The target is a DUF503 domain-containing protein from unclassified Acidobacteriota.

Target sequence: MLASGVIPGSQSLKEKRMVLKSVKDRVRNRFNVAVSELDYQDKWQKTLLGFVTLGPSSKHCGQTLDHIERMLDEDGRLLINRIKREELA

Starting minibinder sequence: SFERSVEVARAVLRRIRELIREGSKLARALAPLYADALHGLNKDIIQGASEMEKIEPNGERRRRTKESREAARRLLKALQEAVEAASQ

Predicted complex (target, then binder):
Amino acid sequence: MLASGVIPGSQSLKEKRMVLKSVKDRVRNRFNVAVSELDYQDKWQKTLLGFVTLGPSSKHCGQTLDHIERMLDEDGRLLINRIKREELA
Amino acid sequence: SFERSVEVARAVLRRIRELIREGSKLARALAPLYADALHGLNKDIIQGASEMEKIEPNGERRRRTKESREAARRLLKALQEAVEAASQ
């Protein structure tokens, strides 16, 4: 899953990285998922986050991604404007 | 089952090789992310298979578990080789 968005209150790279670290840590603590920022590392208010989950079925993986999307939507510091999913098998 | 997990691991490694071959900015960012996920999956297979081998010393299930562990080790080695090649 690829999620792109903005952090509108961020006024520095340090502040953006703090927000993203918080998000990444919460996702990793709740779910069996690999997560990283894939682009826009040099932008104060823009991000592209990538998530990879591997599980027993496509249904389970889909449910995990659904929960992650909800968590991202509930974070008031982050506004997600595009989601794309890819399923390998 | 460990066999299904090995099938997933092979699919992920294939995707990693495709991303490395593509070489785009996005593909260069995605390949390490998939590699991290695959590394964890392969280690989980190996650890789980070793624990199951302690509980079930003989039989066809032990043989399949051993094959899955060996397959996960080969995939981990192949992953390391792919990552090293991409760093050139």
């Amino acid at each position: 899953m690829l999620a792109s968005g903005v952090i509108p209150g961020s006024q520095s790279l340090k502040e953006k990285r703090m927000v993203l670290k918080s998000v990444k840590d919460r996702v990793r603590n709740r779910f069996n998922v690999a997560v990283s920022e894939l682009d826009y590392q040099d932008k104060w208010q823009k991000t592209l986050l990538g998530f990879v989950t591997l599980g027993p079925s496509s249904k389970h993986c889909g449910q995990t991604l659904d929960h992650i999307e909800r968590m991202l939507d509930e974070d008031g510091r982050l506004l997600i404007n595009r989601i794309k999913r890819e399923e390998l098998a | 089952s460990f066999e299904r997990s090995v099938e997933v691991a092979r699919a992920v490694l294939r995707r990693i090789r495709e991303l490395i071959r593509e070489g785009s900015k996005l593909a260069r960012a995605l390949a390490p992310l998939y590699a991290d996920a695959l590394h964890g999956l392969n280690k989980d297979i190996i650890q789980g298979a070793s624990e199951m081998e302690k509980i079930e010393p003989n039989g066809e299930r032990r043989r399949r578990t051993k094959e899955s562990r060996e397959a996960a080790r080969r995939l981990l080695k192949a992953l390391q080789e792919a990552v090293e090649a991409a760093s050139q």

All structures and binding outcomes here are computational predictions, and none comes from an assay.

## Variant 1

The binder changes are S5F, V8I and A29L. On helix 1, S5 has no stable contact and V8 grazes target L54; on helix 2, A29 rests against target L38. Together they are predicted to weaken binding greatly relative to the starting design. No reliable pose emerges, so the responsible change is unclear.

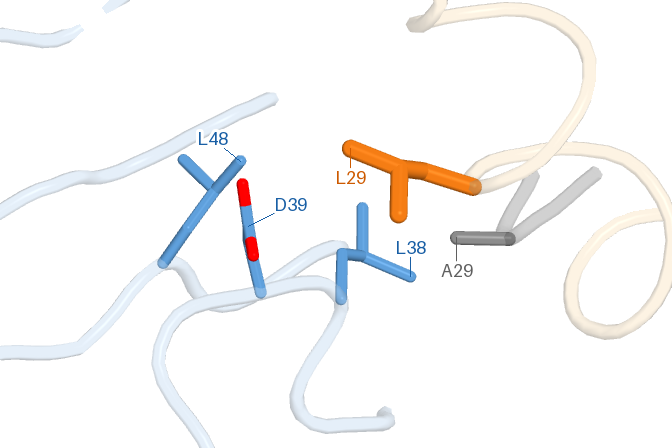
A29L near target L38, D39 and L48, with the old side chain gray, the new one orange and target residues blue. Each close-up shows one of several predicted models, with close polar atoms joined by dashes; the text counts only contacts that most of the models share.

## Variant 2

A29L, facing target L38, is paired with S24T at a loop position without lasting target contact. The computed result is a probable loss in affinity. L29 still meets target L38 and T24 adds no contact, so leucine may simply fit less well than alanine.

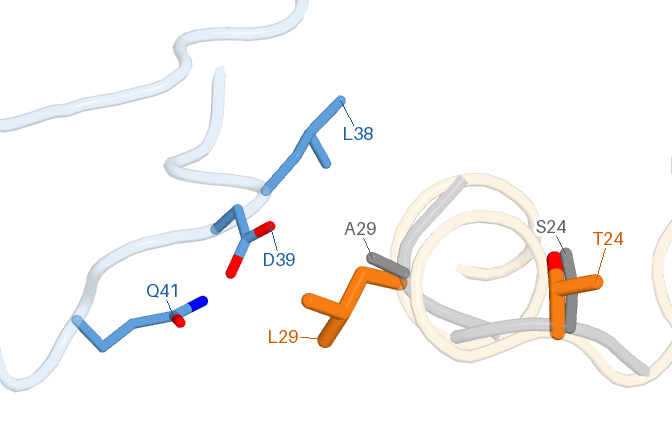
A29L and S24T near target L38, D39 and Q41.

## Variant 3

K25A, L26Y and A37S lie on helix 2. K25 forms a salt bridge with target D39, L26 brushes target L48, and A37 sits against target V52 and L54. The predicted outcome is a large loss, with no dependable pose. Removing the charge pair or placing a hydroxyl against hydrophobic residues could each contribute.

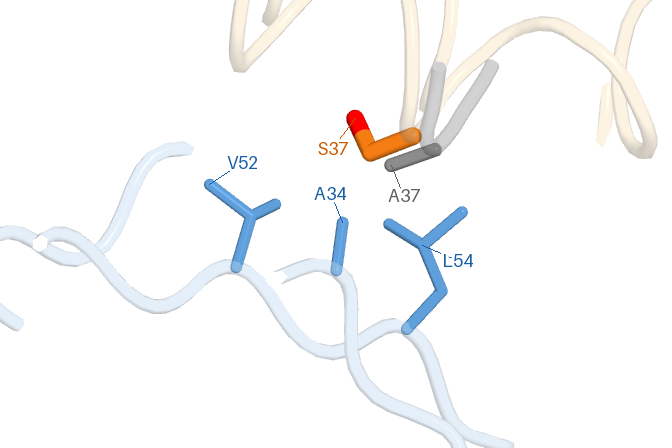
A37S near target A34, V52 and L54.

## Variant 4

V8I, A29M and L30D alter a light contact with target L54 and two residues lying against target L38. The variant is expected to lose much of its affinity, and the model cannot place it reliably. Aspartate plausibly suits a nonpolar contact poorly, although the larger residue 29 is also suspect.

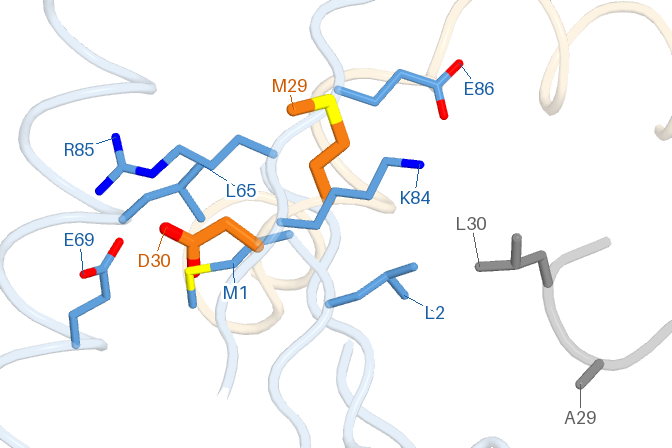
L30D and A29M overlaid on the earlier pose, with target residues including L2, K84, R85 and E86.

## Variant 5

S5F on helix 1 joins R61L and R73E on helix 3; none of the original residues contacts the target steadily. Modelling suggests better binding, and this becomes the working design. F5 lies against target G55 and P56, and binder V8 settles onto target L54. The added nonpolar contact may help, but the helix 3 changes, which still make no contact, could act indirectly.

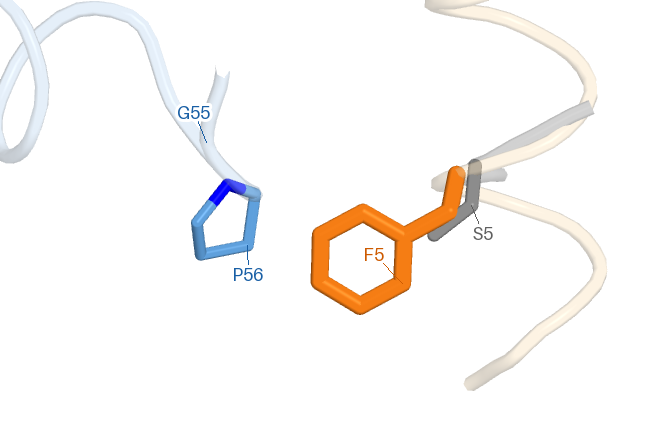
S5F near target G55 and P56.

## Variant 6

A29L, at the contact with target L38, is combined with A82V, a helix 3 position outside the interface. The pair is predicted to bind far more weakly than the working design and yields no credible pose. Every variant enlarging A29 so far fares worse, suggesting limited room there.

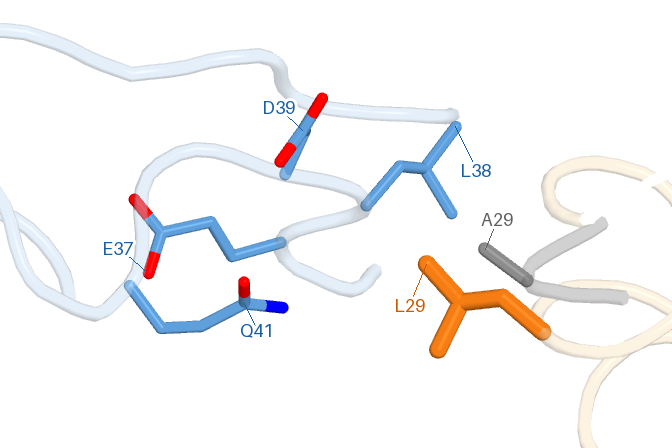
A29L overlaid on the earlier pose, near target E37, L38, D39 and Q41.

## Variant 7

F5I replaces the ring against target G55 and P56, and Y34W enlarges the helix 2 ring against target V52 and L88. A large drop in affinity is the likely result in the model. No trustworthy pose remains; tryptophan may fit poorly, but its effect is not isolated.

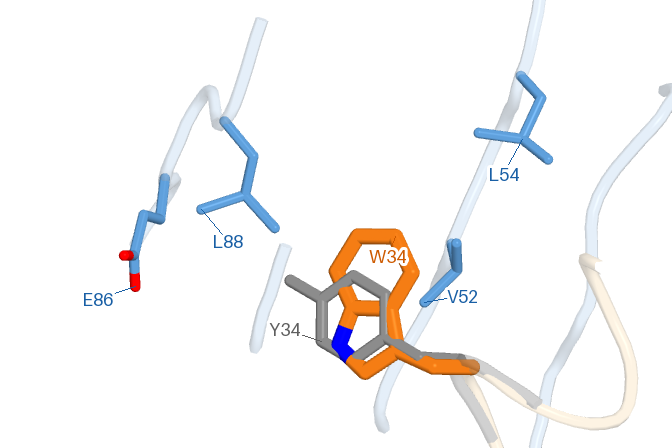
Y34W near target V52, L54, E86 and L88.

## Variant 8

The changes are R4K, A29P and Y34L. R4 lies against target P56 and hydrogen-bonds to its backbone, A29 meets target L38, and Y34 covers target V52 and L88. The computed outcome is a large loss, without a settled pose. Proline may distort helix 2, and leucine lacks tyrosine's broad ring.

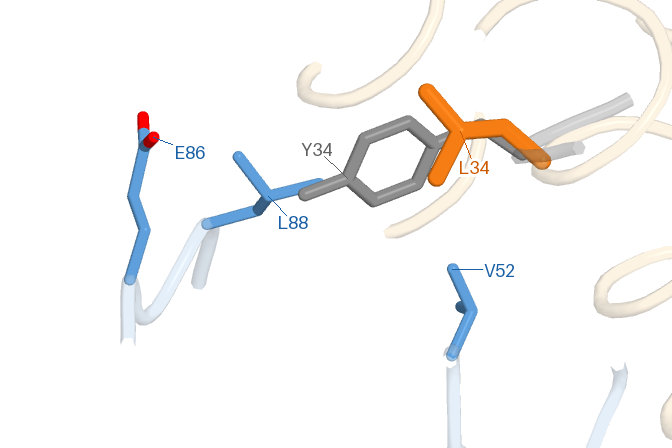
Y34L near target V52, E86 and L88.

## Variant 9

L41M and N42L are neighbors on helix 2, where L41 contacts target L54 and N42 has no steady partner. The variant is expected to gain affinity and becomes the working design. M41 keeps its contact and L42 makes none. Binder V12 gains target L88 and Y34 hydrogen-bonds to target E86, while V8 loses its packing on target L54. A subtle reseating of the helices may explain the gain.

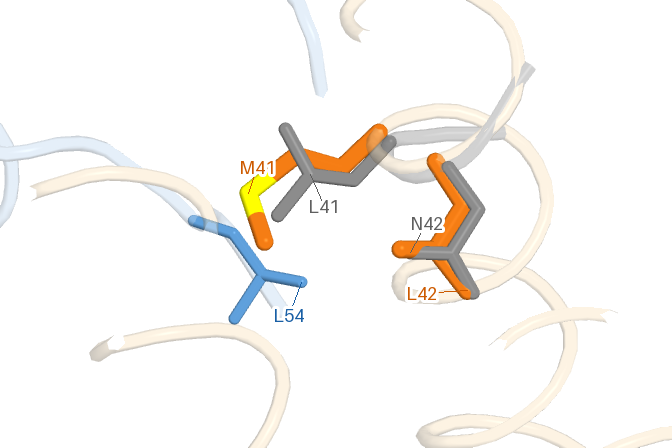
L41M and N42L near target L54.

## Variant 10

F5S and M41L restore the starting residues facing target G55/P56 and L54, respectively, while P32K changes a noncontacting helix 2 position. Modelling indicates better binding, so all three are carried forward. S5 only skims target P56, L41 retains target L54, and binder L33 takes over from L30 against target L38. K32 makes no stable contact, but removing proline may regularize the helix. Neither F5 nor M41 appears essential.

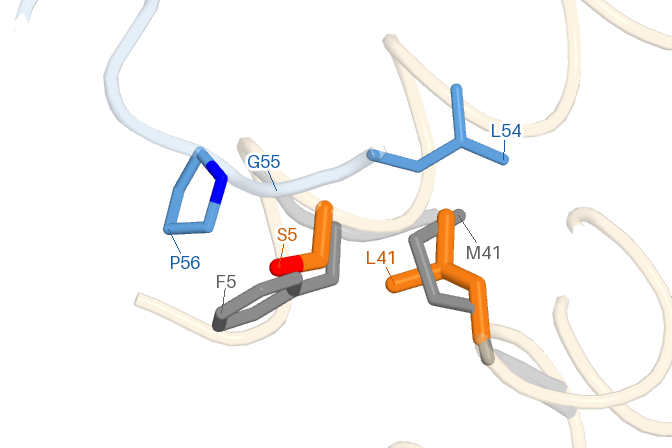
F5S and M41L near target L54, G55 and P56.

## Variant 11

The changes are F2Y, L26A and Y34F. F2 is outside the interface, L26 rests on target L38, and Y34 contacts target V52 and L88 while hydrogen-bonding to E86. The set may bind less tightly than the working design, according to the prediction. F34 keeps the packing but lacks the hydrogen bond, and A26 only grazes target L38 and D39. Binder L30 replaces L33 against target L38, and K25 bonds to target Q41, apparently without making up the difference.

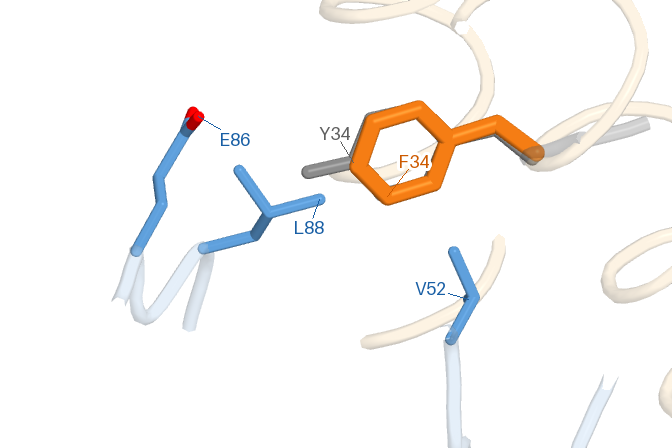
Y34F near target V52, E86 and L88.

## Variant 12

R15K, Y34W and D36M are tested together. On helix 1, R15 lies against target E86 and L88 and forms a salt bridge with E86; Y34 bonds to the same glutamate, and D36 has no stable contact. The model points to a large loss in affinity. K15 keeps the salt bridge, and M36 brushes target A34 and V35. W34 still packs but loses the hydrogen bond, and binder R4 leaves target P56. Weaker anchoring around target E86 is a plausible cause.

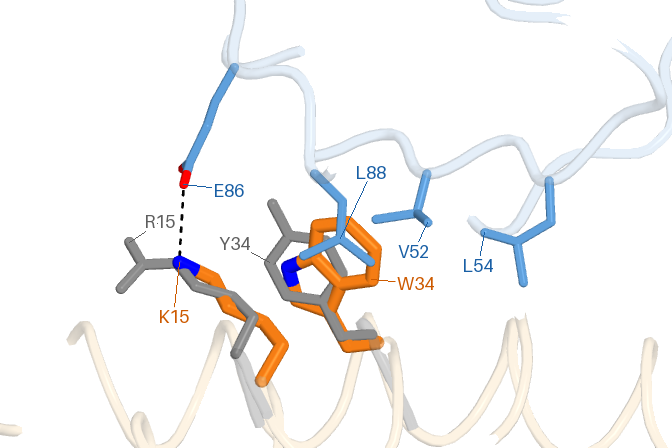
Y34W and R15K near target V52, L54, E86 and L88.

## Variant 13

L30K, A37L and L41F all alter helix 2. L30 lightly touches target L2 and L38, A37 contacts target V52 and L54, and L41 contacts target L54. The predicted outcome is a large loss. K30 forms a salt bridge with target E86, L37 additionally reaches target A34 and T53, and F41 stays on target L54. However, the pose shifts and binder R4 and V12 lose their packing, suggesting that the added bulk displaces helix 1.

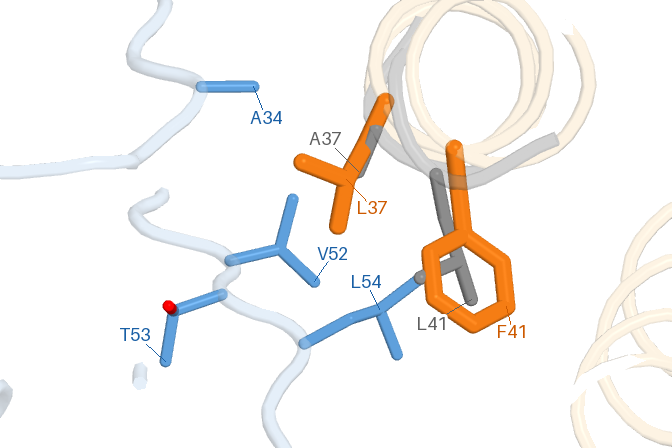
A37L and L41F near target A34, V52, T53 and L54.

## Variant 14

R4S shortens the residue against target P56, and A37Y places a ring where alanine meets target V52 and L54. The variant is expected to lose substantial affinity and has no reliable pose. Tyrosine probably crowds this close contact, though losing R4 may also matter.

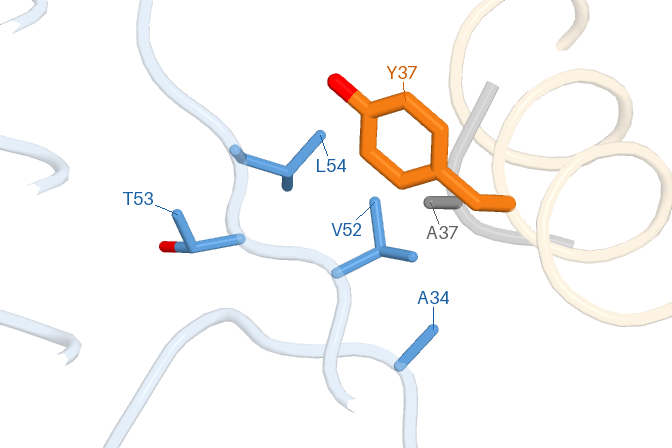
A37Y near target A34, V52, T53 and L54.

## Variant 15

R15M removes the charge paired with target E86, and L30A trims a marginal contact with target L2 and L38. Modelling suggests much poorer binding, with no convincing pose. The missing salt bridge is the likelier cause, since L30 makes little contact.

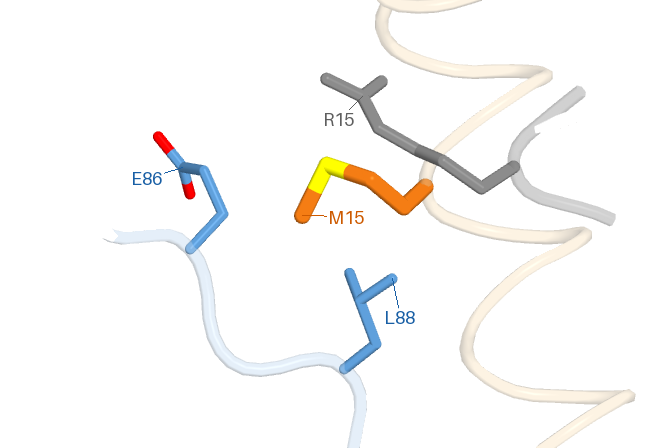
R15M near target E86 and L88.

## Variant 16

The binder changes are R15K, L26I and L38T, at residues that pair with target E86, rest on target L38 and graze target L54, respectively. They are predicted to weaken binding relative to the working design. K15 retains the salt bridge, I26 moves to target D39, and T38 still grazes target L54. Binder V8 gains target L54 and K25 bonds to target Q41, but L33 loses target L38 and Y34 loses its bond to target E86. These losses may outweigh the additions.

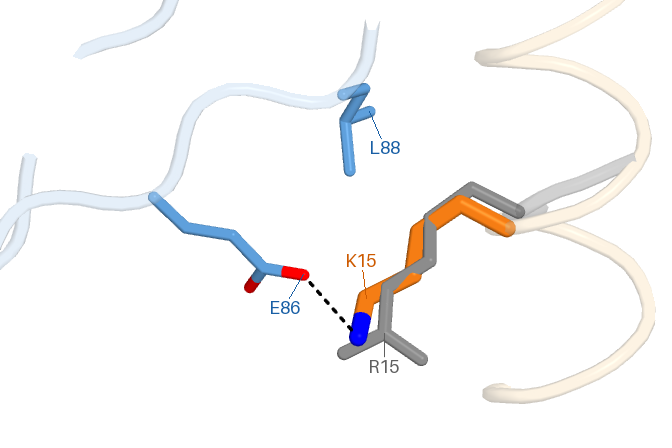
R15K near target E86 and L88.

## Final design and target preferences

The best design is variant 10: SFERSVEVARAVLRRIRELIREGSKLARALAKLYADALHGLLKDIIQGASEMEKIEPNGELRRRTKESREAAERLLKALQEAVEAASQ

It differs from the start by P32K, N42L, R61L and R73E, and is predicted to bind far better, with a confidently modelled interface. None of these residues contacts the target steadily, so their benefit is probably indirect, and their individual contributions are unresolved.

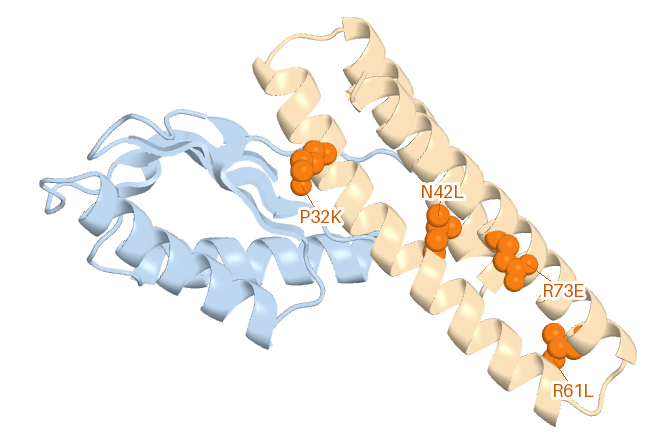
The final complex, with the target pale blue, the binder pale orange and side chains that differ from the start as orange spheres.

The predictions favor a close-fitting hydrophobic face against the target's strands. Binder L33 is central, spanning target A34, V35, L38, G50, F51 and V52. Binder L26 and A29 cover target L38, while V12, A37 and L41 surround target L54 and R4 rests on target P56. Position 41 accepts leucine or methionine. Alanine appears preferable at 29 and 37, where every replacement, always made alongside other changes, fares worse.

At target E86 and L88, the predictions favor arginine at binder position 15 and tyrosine at 34, each combining nonpolar packing with a polar bond to the glutamate; even variants with conservative replacements fare worse. The main things to avoid appear to be added bulk at the two alanines, charge at position 30, proline within helix 2, and loss of either bond to target E86.